Tuning a nanobody against a Bradyrhizobium DUF6894 protein

The target was a DUF6894 domain-containing protein from Bradyrhizobium, possibly a single domain of it.

Target sequence: MSRYFFHVVGGDREYRDDNGLRFDSSQDAAAHAAKIAAELAQDGDQYRGFAVVVTDEDDRELKRVFVKLTEASS

Starting nanobody: QVQLVESGGGLVQAGGSLRLSCAASGSIISDNSMGWYRQAPGKQRELVAVIFYSTLKIYADSVEGRSTISSDNAKNTVYLQLSSLKPEDTAVYYCNARSPDAIPDPGGANYWGQGTQVTVSS

This is the structural model for those sequences.
């Protein structure tokens, strides 16, 4: 079980996770990041092209999950 | 069943401050992405702030530097502190909870409170 951090980046912006969460594997952390990315996609088109970046405690990037646009009706 | 109850809205003078509260039941706030959204008359609902699973916090540009989202896990309550309020902040403010485990729809299940009116007078 290791601690993983979930930062959000896009353009010049970075929102850093100072706390992190513990998971058994980096694959579980990546699945969590995908949930954050999907939720952020629902918050508006301004997050198009943003990504959730999963890092370890040494700030090494392990996974990057892009925020995809939700399919909006018309 | 997740229930969200907002409080703390009201009438305030420009430059003032308010603290909104969202008391949650039926789910633990740290198991959710908890957010505050607002909707002014004739406008679309917009994000104000979100705290993802009691970790990462994101703020809309319009409130950056004037708002703080926080959680008290013991009280199962999320707060939004608004300061340096402007007439443009006038809106109904809604608490939102998203749970990845509740519904298989894209983006998970959404639960909304009834809203609390914030009115900022000039």
């Amino acid at each position: 079980m290791s601690r993983y951090f979930f930062h959000v980046v896009g353009g010049d912006r970075e929102y850093r996770d100072d706390n992190g969460l513990r998971f058994d594997s980096s694959q579980d952390a990546a699945a969590h990041a995908a949930k954050i990315a999907a939720e952020l996609a629902q918050d508006g088109d301004q997050y198009r092209g943003f990504a959730v970046v999963v890092t370890d405690e040494d700030d090494r990037e392990l996974k990057r999950v892009f925020v995809k646009l939700t399919e909006a009706s018309s | 069943q997740v229930q969200l109850v907002e409080s703390g809205g009201g009438l305030v003078q420009a430059g003032g401050s308010l603290r909104l509260s969202c008391a949650a039941s039926g789910s633990i706030i740290s198991d959710n992405s908890m957010g505050w959204y607002r909707q002014a008359p004739g406008k679309q609902r917009e994000l104000v702030a979100v705290i993802f699973y009691s970790t990462l916090k994101i703020y809309a540009d319009s409130v950056e530097g004037r708002s703080t989202i926080s959680s008290d896990n013991a009280k199962n309550t999320v707060y939004l502190q608004l300061s340096s309020l402007k007439p443009e902040d006038t809106a109904v403010y809604y608490c939102n909870a998203r749970s990845p485990d509740a519904i298989p729809d894209p983006g998970g299940a959404n639960y909304w409170g009834q809203g609390t009116q914030v009115t900022v007078s000039s």

Residues are numbered sequentially along each chain, without an antibody numbering scheme. All structures and binding effects were computed from modelled interfaces, and none was measured.

The starting nanobody lay across a helix and the neighbouring strands of the target. In CDR2, Phe52 and Tyr53 rested on the helix, while Leu56 and Ile58 met the target's Val8 and Tyr15. The binder's Ser33, Tyr37 and Arg98 made polar contacts with the target's acidic Glu39 and Asp43, and its Asp61 and Asp101 paired with the target's Arg13 and Lys35, respectively. Each mutant was built on and compared with the best design so far, called the template.

1. Once Ile58Val was introduced, the nanobody was predicted to bind neither more tightly nor more weakly. The shorter CDR2 side chain still reached the target's Val8, Tyr15, Leu40 and Tyr47, so this greasy patch apparently tolerated one methyl group fewer. The template kept Ile58.

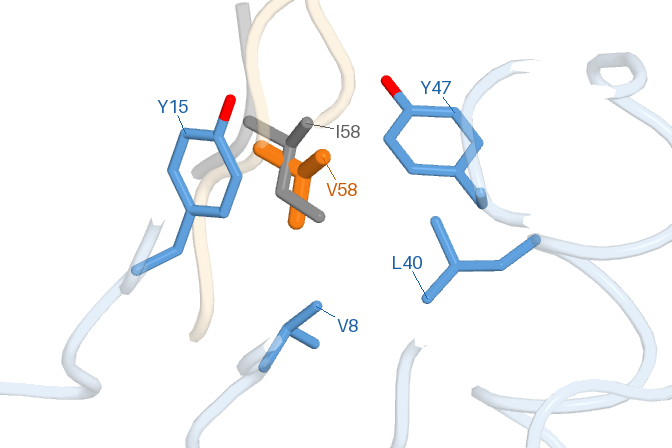
Ile58Val beside the target's Val8, Tyr15, Leu40 and Tyr47, with the old side chain gray, the new one orange and target residues blue. The close-ups each come from a single predicted structure, whose polar contacts are dashed; the text follows the consensus of the predictions, so the two can differ.

2. Swapping in Ile58Thr gave a weaker predicted binder. Threonine stayed against the target's Tyr15 and hydrogen-bonded to Tyr47, but lost Val8 and Leu40. Since the similarly sized valine had been tolerated, polarity was the likely problem, and Ile58 stayed.

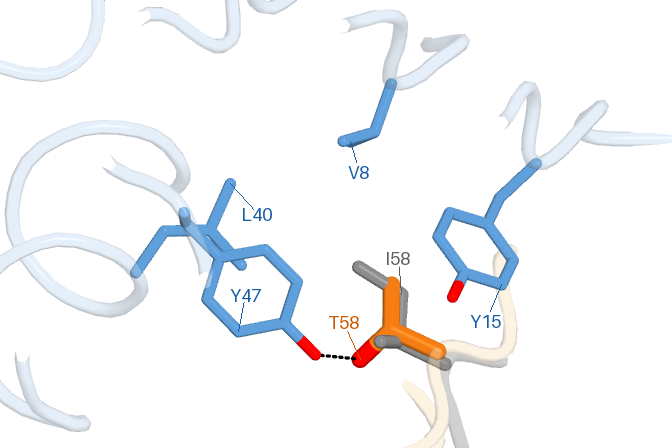
Ile58Thr with the target's Val8, Tyr15, Leu40 and Tyr47.

3. For Pro100Lys, computed affinity showed no real departure from the template. This CDR3 proline had leaned on the target's Lys35, whereas lysine hydrogen-bonded to it through the backbone. The new charge found no salt bridge, and the edit was dropped.

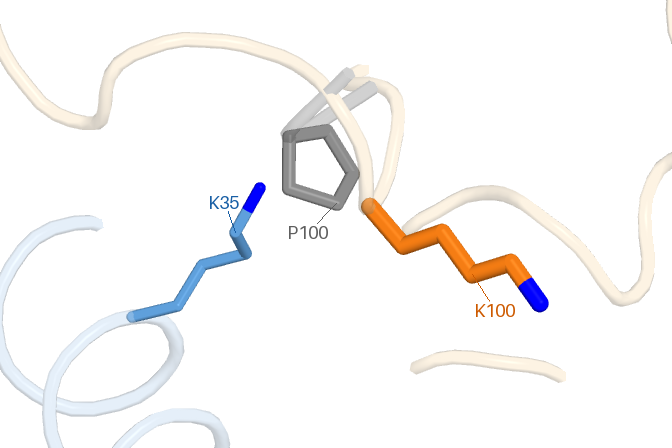
Pro100Lys near the target's Lys35, with the old binder laid onto the new pose.

4. Tyr59His was binding-neutral in the model. The CDR2 tyrosine had only grazed the target's Tyr15, while histidine settled against it and made a backbone hydrogen bond. Such a bond needs no particular side chain, which may explain the indifference. Tyr59 remained.

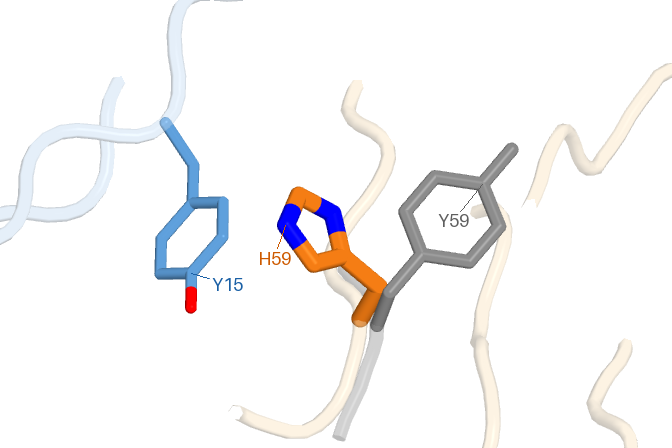
Tyr59His next to the target's Tyr15.

5. The interaction between the target and the Pro100Trp mutant was predicted to benefit. Like proline, tryptophan lay against the target's Lys35, and elsewhere the binder's Thr55 picked up the target's Gly20. The broad indole ring plausibly covered the lysine's hydrocarbon stem better, though the contacts alone did not establish that. This became the template.

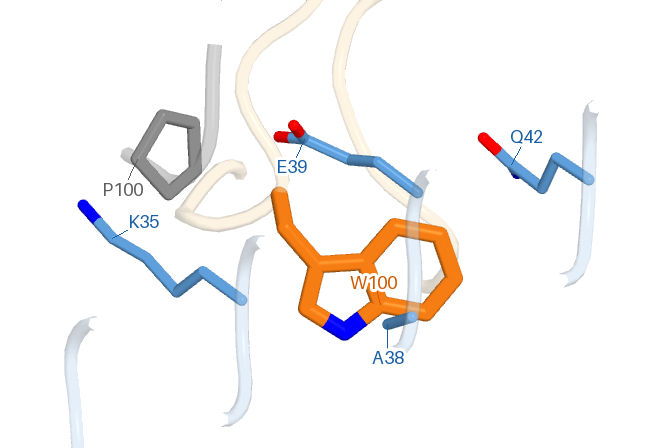
Pro100Trp with the target's Lys35, Ala38, Glu39 and Gln42.

6. For this binder, Leu56Tyr was expected to hinder binding severely. The CDR2 leucine had nestled among the target's Val8, Tyr15, Arg16 and Asp17. The mutant could not be placed reliably, so its contacts were unknown, but the ring may have been too large for the space. It was discarded.

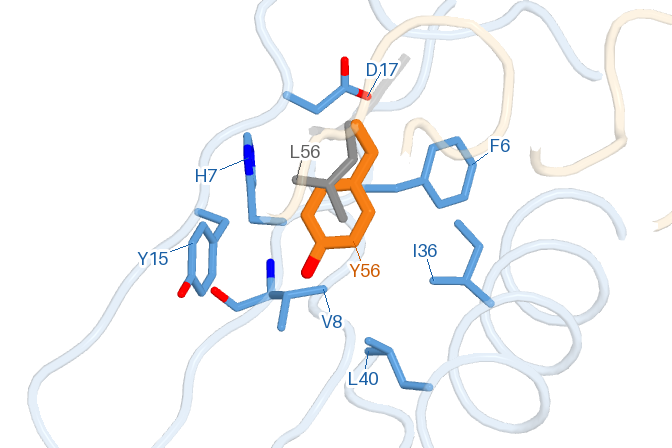
Leu56Tyr laid onto the earlier design's pose, with the target's Phe6, His7, Val8, Tyr15, Asp17, Ile36 and Leu40.

7. With Thr55His in place, predicted binding weakened. The CDR2 threonine had sat against the target's Gly20 and Leu21, while histidine touched Asn19 instead. The binder's Tyr53 also lost its hold on the target's Ile36 and Glu39, suggesting that the bulkier residue nudged the loop aside. Thr55 was retained.

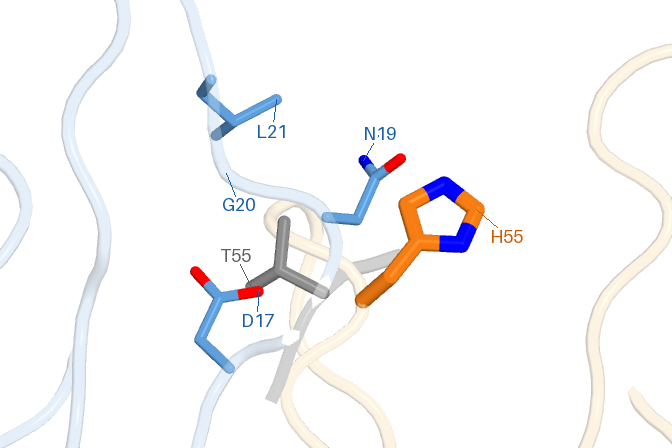
Thr55His with the target's Asp17, Asn19, Gly20 and Leu21.

8. Swapping in Arg98Tyr left a far weaker predicted binder. This CDR3 arginine had formed a salt bridge with the target's Asp43 and a hydrogen bond to the backbone of Glu39. No trustworthy pose emerged for the mutant, but removing a positive charge from this acidic surface was a likely cause. Arg98 stayed.

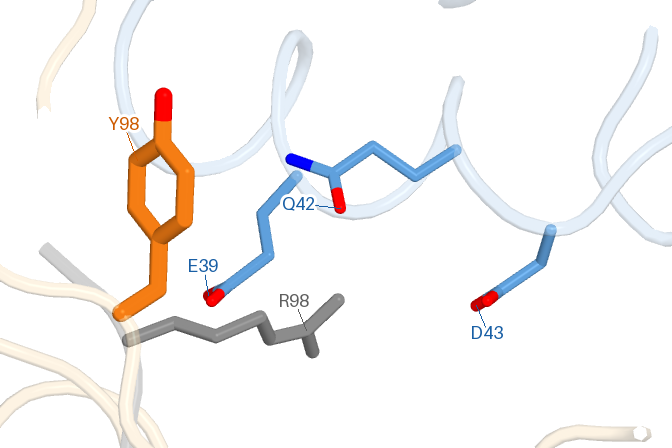
Arg98Tyr with the target's Glu39, Gln42 and Asp43.

9. Modelled affinity after Thr55Ser was essentially unchanged. Serine kept threonine's contact with the target's Leu21 and hydrogen-bonded to Asp17 and the Gly20 backbone, while the binder's Ser54 lost a backbone bond to the target's Asn19. Either small hydroxyl side chain seemed to suit the spot, and the template kept threonine.

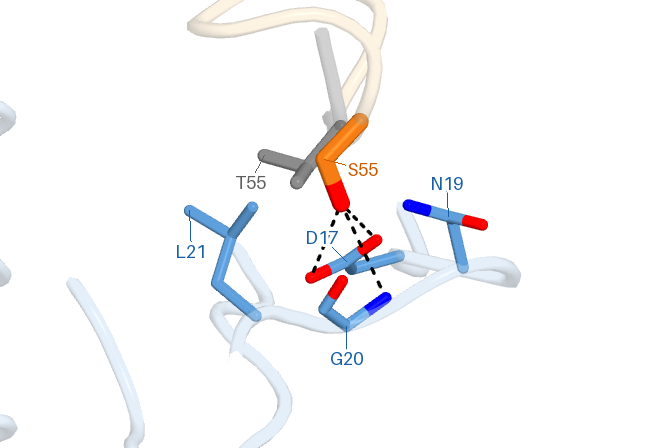
Thr55Ser with the target's Asp17, Asn19, Gly20 and Leu21.

10. Gly108Leu was a large predicted gain for binding. The CDR3 glycine had made no lasting contact, but leucine reached Glu39 and Gln42 on the target's helix. New hydrogen bonds also linked the binder's Arg98 and Asn110 to Gln42, and its Trp100 to Glu39. Leucine probably covered unused surface and steadied the loop. The edit joined Trp100 in the template.

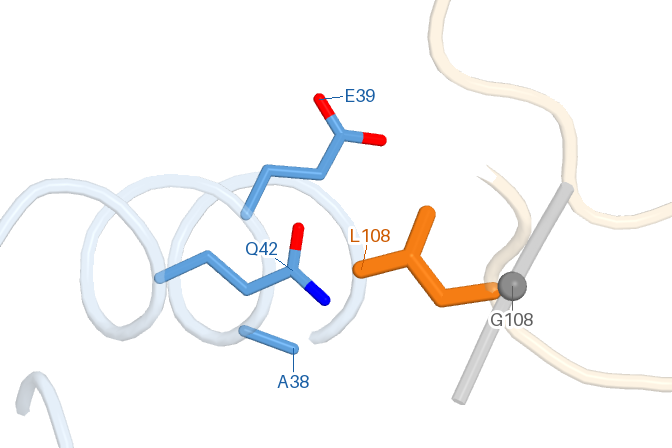
Gly108Leu with the target's Ala38, Glu39 and Gln42.

11. The modelled interaction between the target and the Leu56Val mutant improved. Valine kept the target's Val8, Tyr15 and Asp17, and traded Arg16 for the hydrophobic Phe6. Next door, the binder's Thr55 shifted from the target's Asn19 toward Asp17 and Gly20. Together with the tyrosine result, this suggested a snug site suited to a compact side chain. Val56 was carried forward.

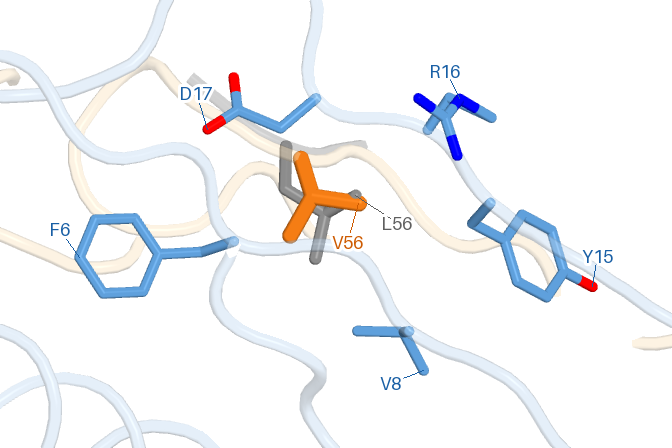
Leu56Val with the target's Phe6, Val8, Tyr15, Arg16 and Asp17.

12. For this nanobody, Phe52Ile sharply hindered predicted binding. The CDR2 phenylalanine had spanned the target's Ile36 and Leu40, while isoleucine reached only Ile36. The binder's Leu47 and Val56 also came away from the target's Asp43 and Phe6, so the ring may have helped seat the wider interface. Phe52 stayed.

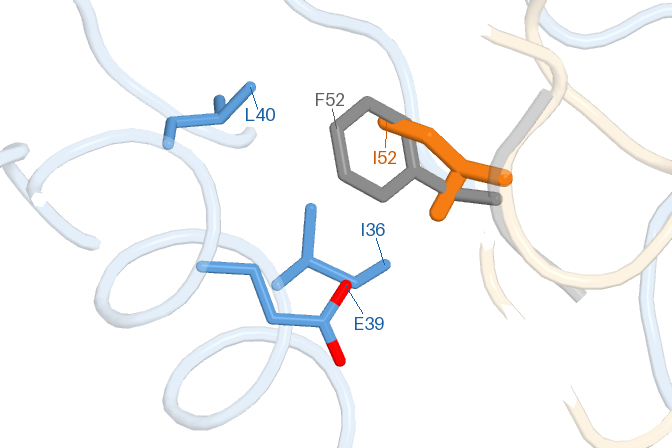
Phe52Ile with the target's Ile36, Glu39 and Leu40.

13. Once Ser33Tyr was introduced, the design became a much weaker binder in the model. The CDR1 serine had hydrogen-bonded to the target's Glu39. Tyrosine pressed against that residue and bonded to Asp43 instead, while the binder's Tyr37 and Leu47 lost their packing on Asp43. The ring probably wedged the surfaces apart, and the edit was rejected.

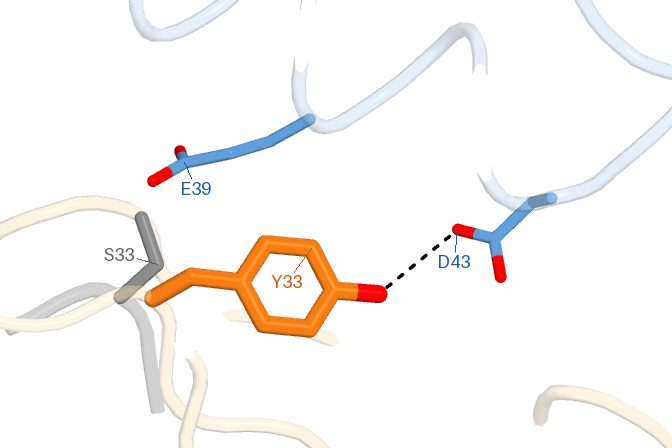
Ser33Tyr with the target's Glu39 and Asp43.

14. Swapping in Lys57Ile left the mutant predicted to bind just like the template. Both side chains at this CDR2 position merely brushed the target's Tyr15, so the charge seemed to matter little. Lys57 was kept.

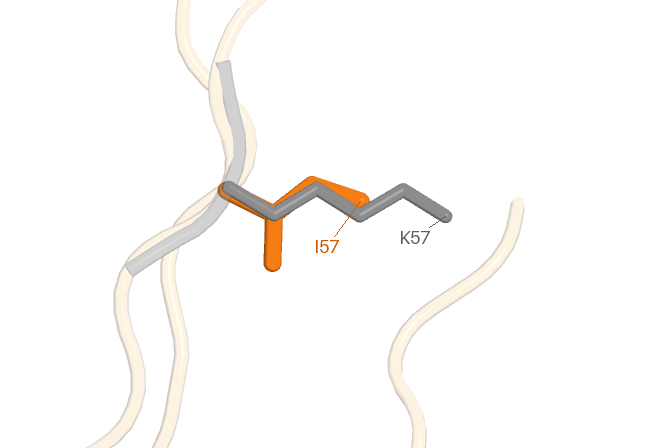
Lys57Ile, with no target residue close enough to draw.

15. For Lys57Val, computed affinity stayed level with the template. Valine, too, only skimmed the target's Tyr15, consistent with a side chain pointing away from the interface. It was not adopted.

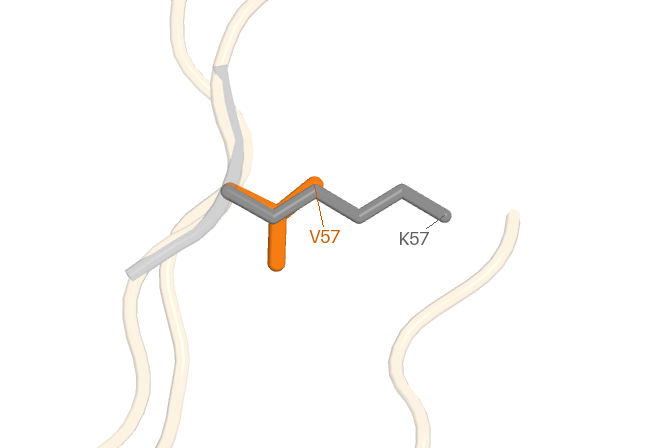
Lys57Val, with no target residue near enough to show.

16. Lys57Tyr was predicted to be binding-neutral. Even this large ring hardly met the target's Tyr15, and small contact shifts at the binder's Phe52 and Val56 had no apparent net effect. The template was unchanged.

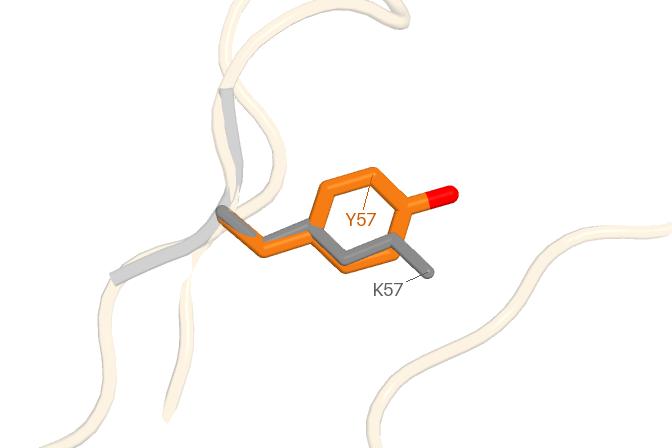
Lys57Tyr, with no target residue within drawing range.

17. The predicted interaction between the target and the Phe52Leu mutant suffered badly. Where phenylalanine had rested on the target's Ile36 and Leu40, leucine only grazed Val8, Ile36 and Glu39. As with isoleucine, the binder's Leu47 and Val56 lost contacts too. Hydrophobicity alone seemed insufficient without the ring's size and shape, so Phe52 remained.

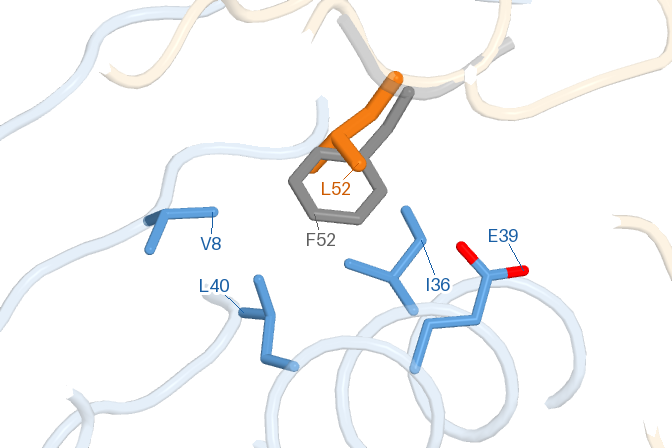
Phe52Leu with the target's Val8, Ile36, Glu39 and Leu40.

18. For this binder, Tyr53Asn was expected to hinder binding greatly. The CDR2 tyrosine had lain along the target's His32, Ile36 and Glu39 and hydrogen-bonded to Glu39, but asparagine kept only His32. The binder's Arg98 also lost its bond to the Glu39 backbone. A new salt bridge from the binder's Asp31 to the target's Lys35 evidently did not compensate, and Tyr53 stayed.

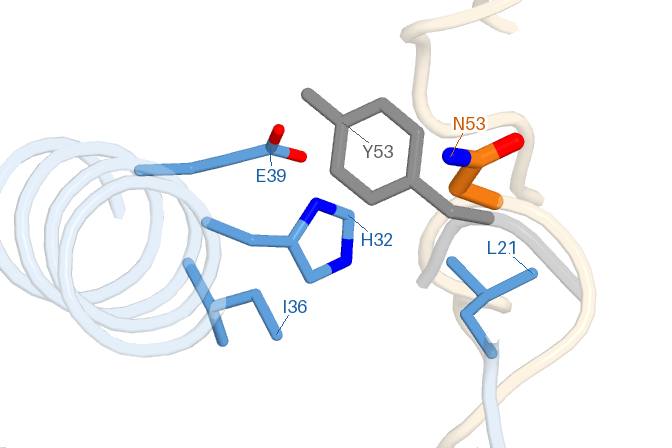
Tyr53Asn with the target's Leu21, His32, Ile36 and Glu39.

The best design overall was Leu56Val/Pro100Trp/Gly108Leu. It had a confidently modelled interface and was predicted to bind far better than the starting nanobody.

Final sequence: QVQLVESGGGLVQAGGSLRLSCAASGSIISDNSMGWYRQAPGKQRELVAVIFYSTVKIYADSVEGRSTISSDNAKNTVYLQLSSLKPEDTAVYYCNARSWDAIPDPGLANYWGQGTQVTVSS

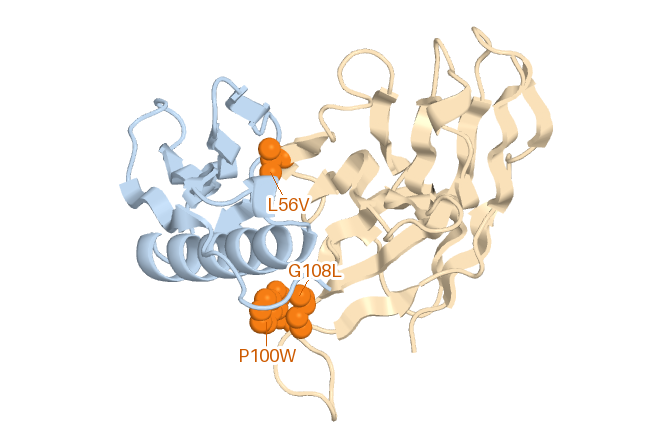
The whole final complex, with the target pale blue, the binder pale orange and side chains that differ from the start as orange spheres.

Against this target, the predictions favored a hydrophobic CDR2 core: aromatic Phe52 and Tyr53 on the target's helix around Ile36, compact Val56 by its Phe6 and Val8, and isoleucine or valine at binder position 58. Beside that core, they favored small Ser33 and positive Arg98 facing the target's acidic Glu39 and Asp43, and threonine or serine at binder position 55. In CDR3, Trp100 and especially Leu108 were preferred for covering the target's helix from Lys35 to Gln42. Binder positions 57 and 59 tolerated the edits tried. The models argued against bulky rings at binder positions 33, 55 and 56, a polar residue at 58, and giving up the aromatic rings at 52 and 53 or the arginine at 98.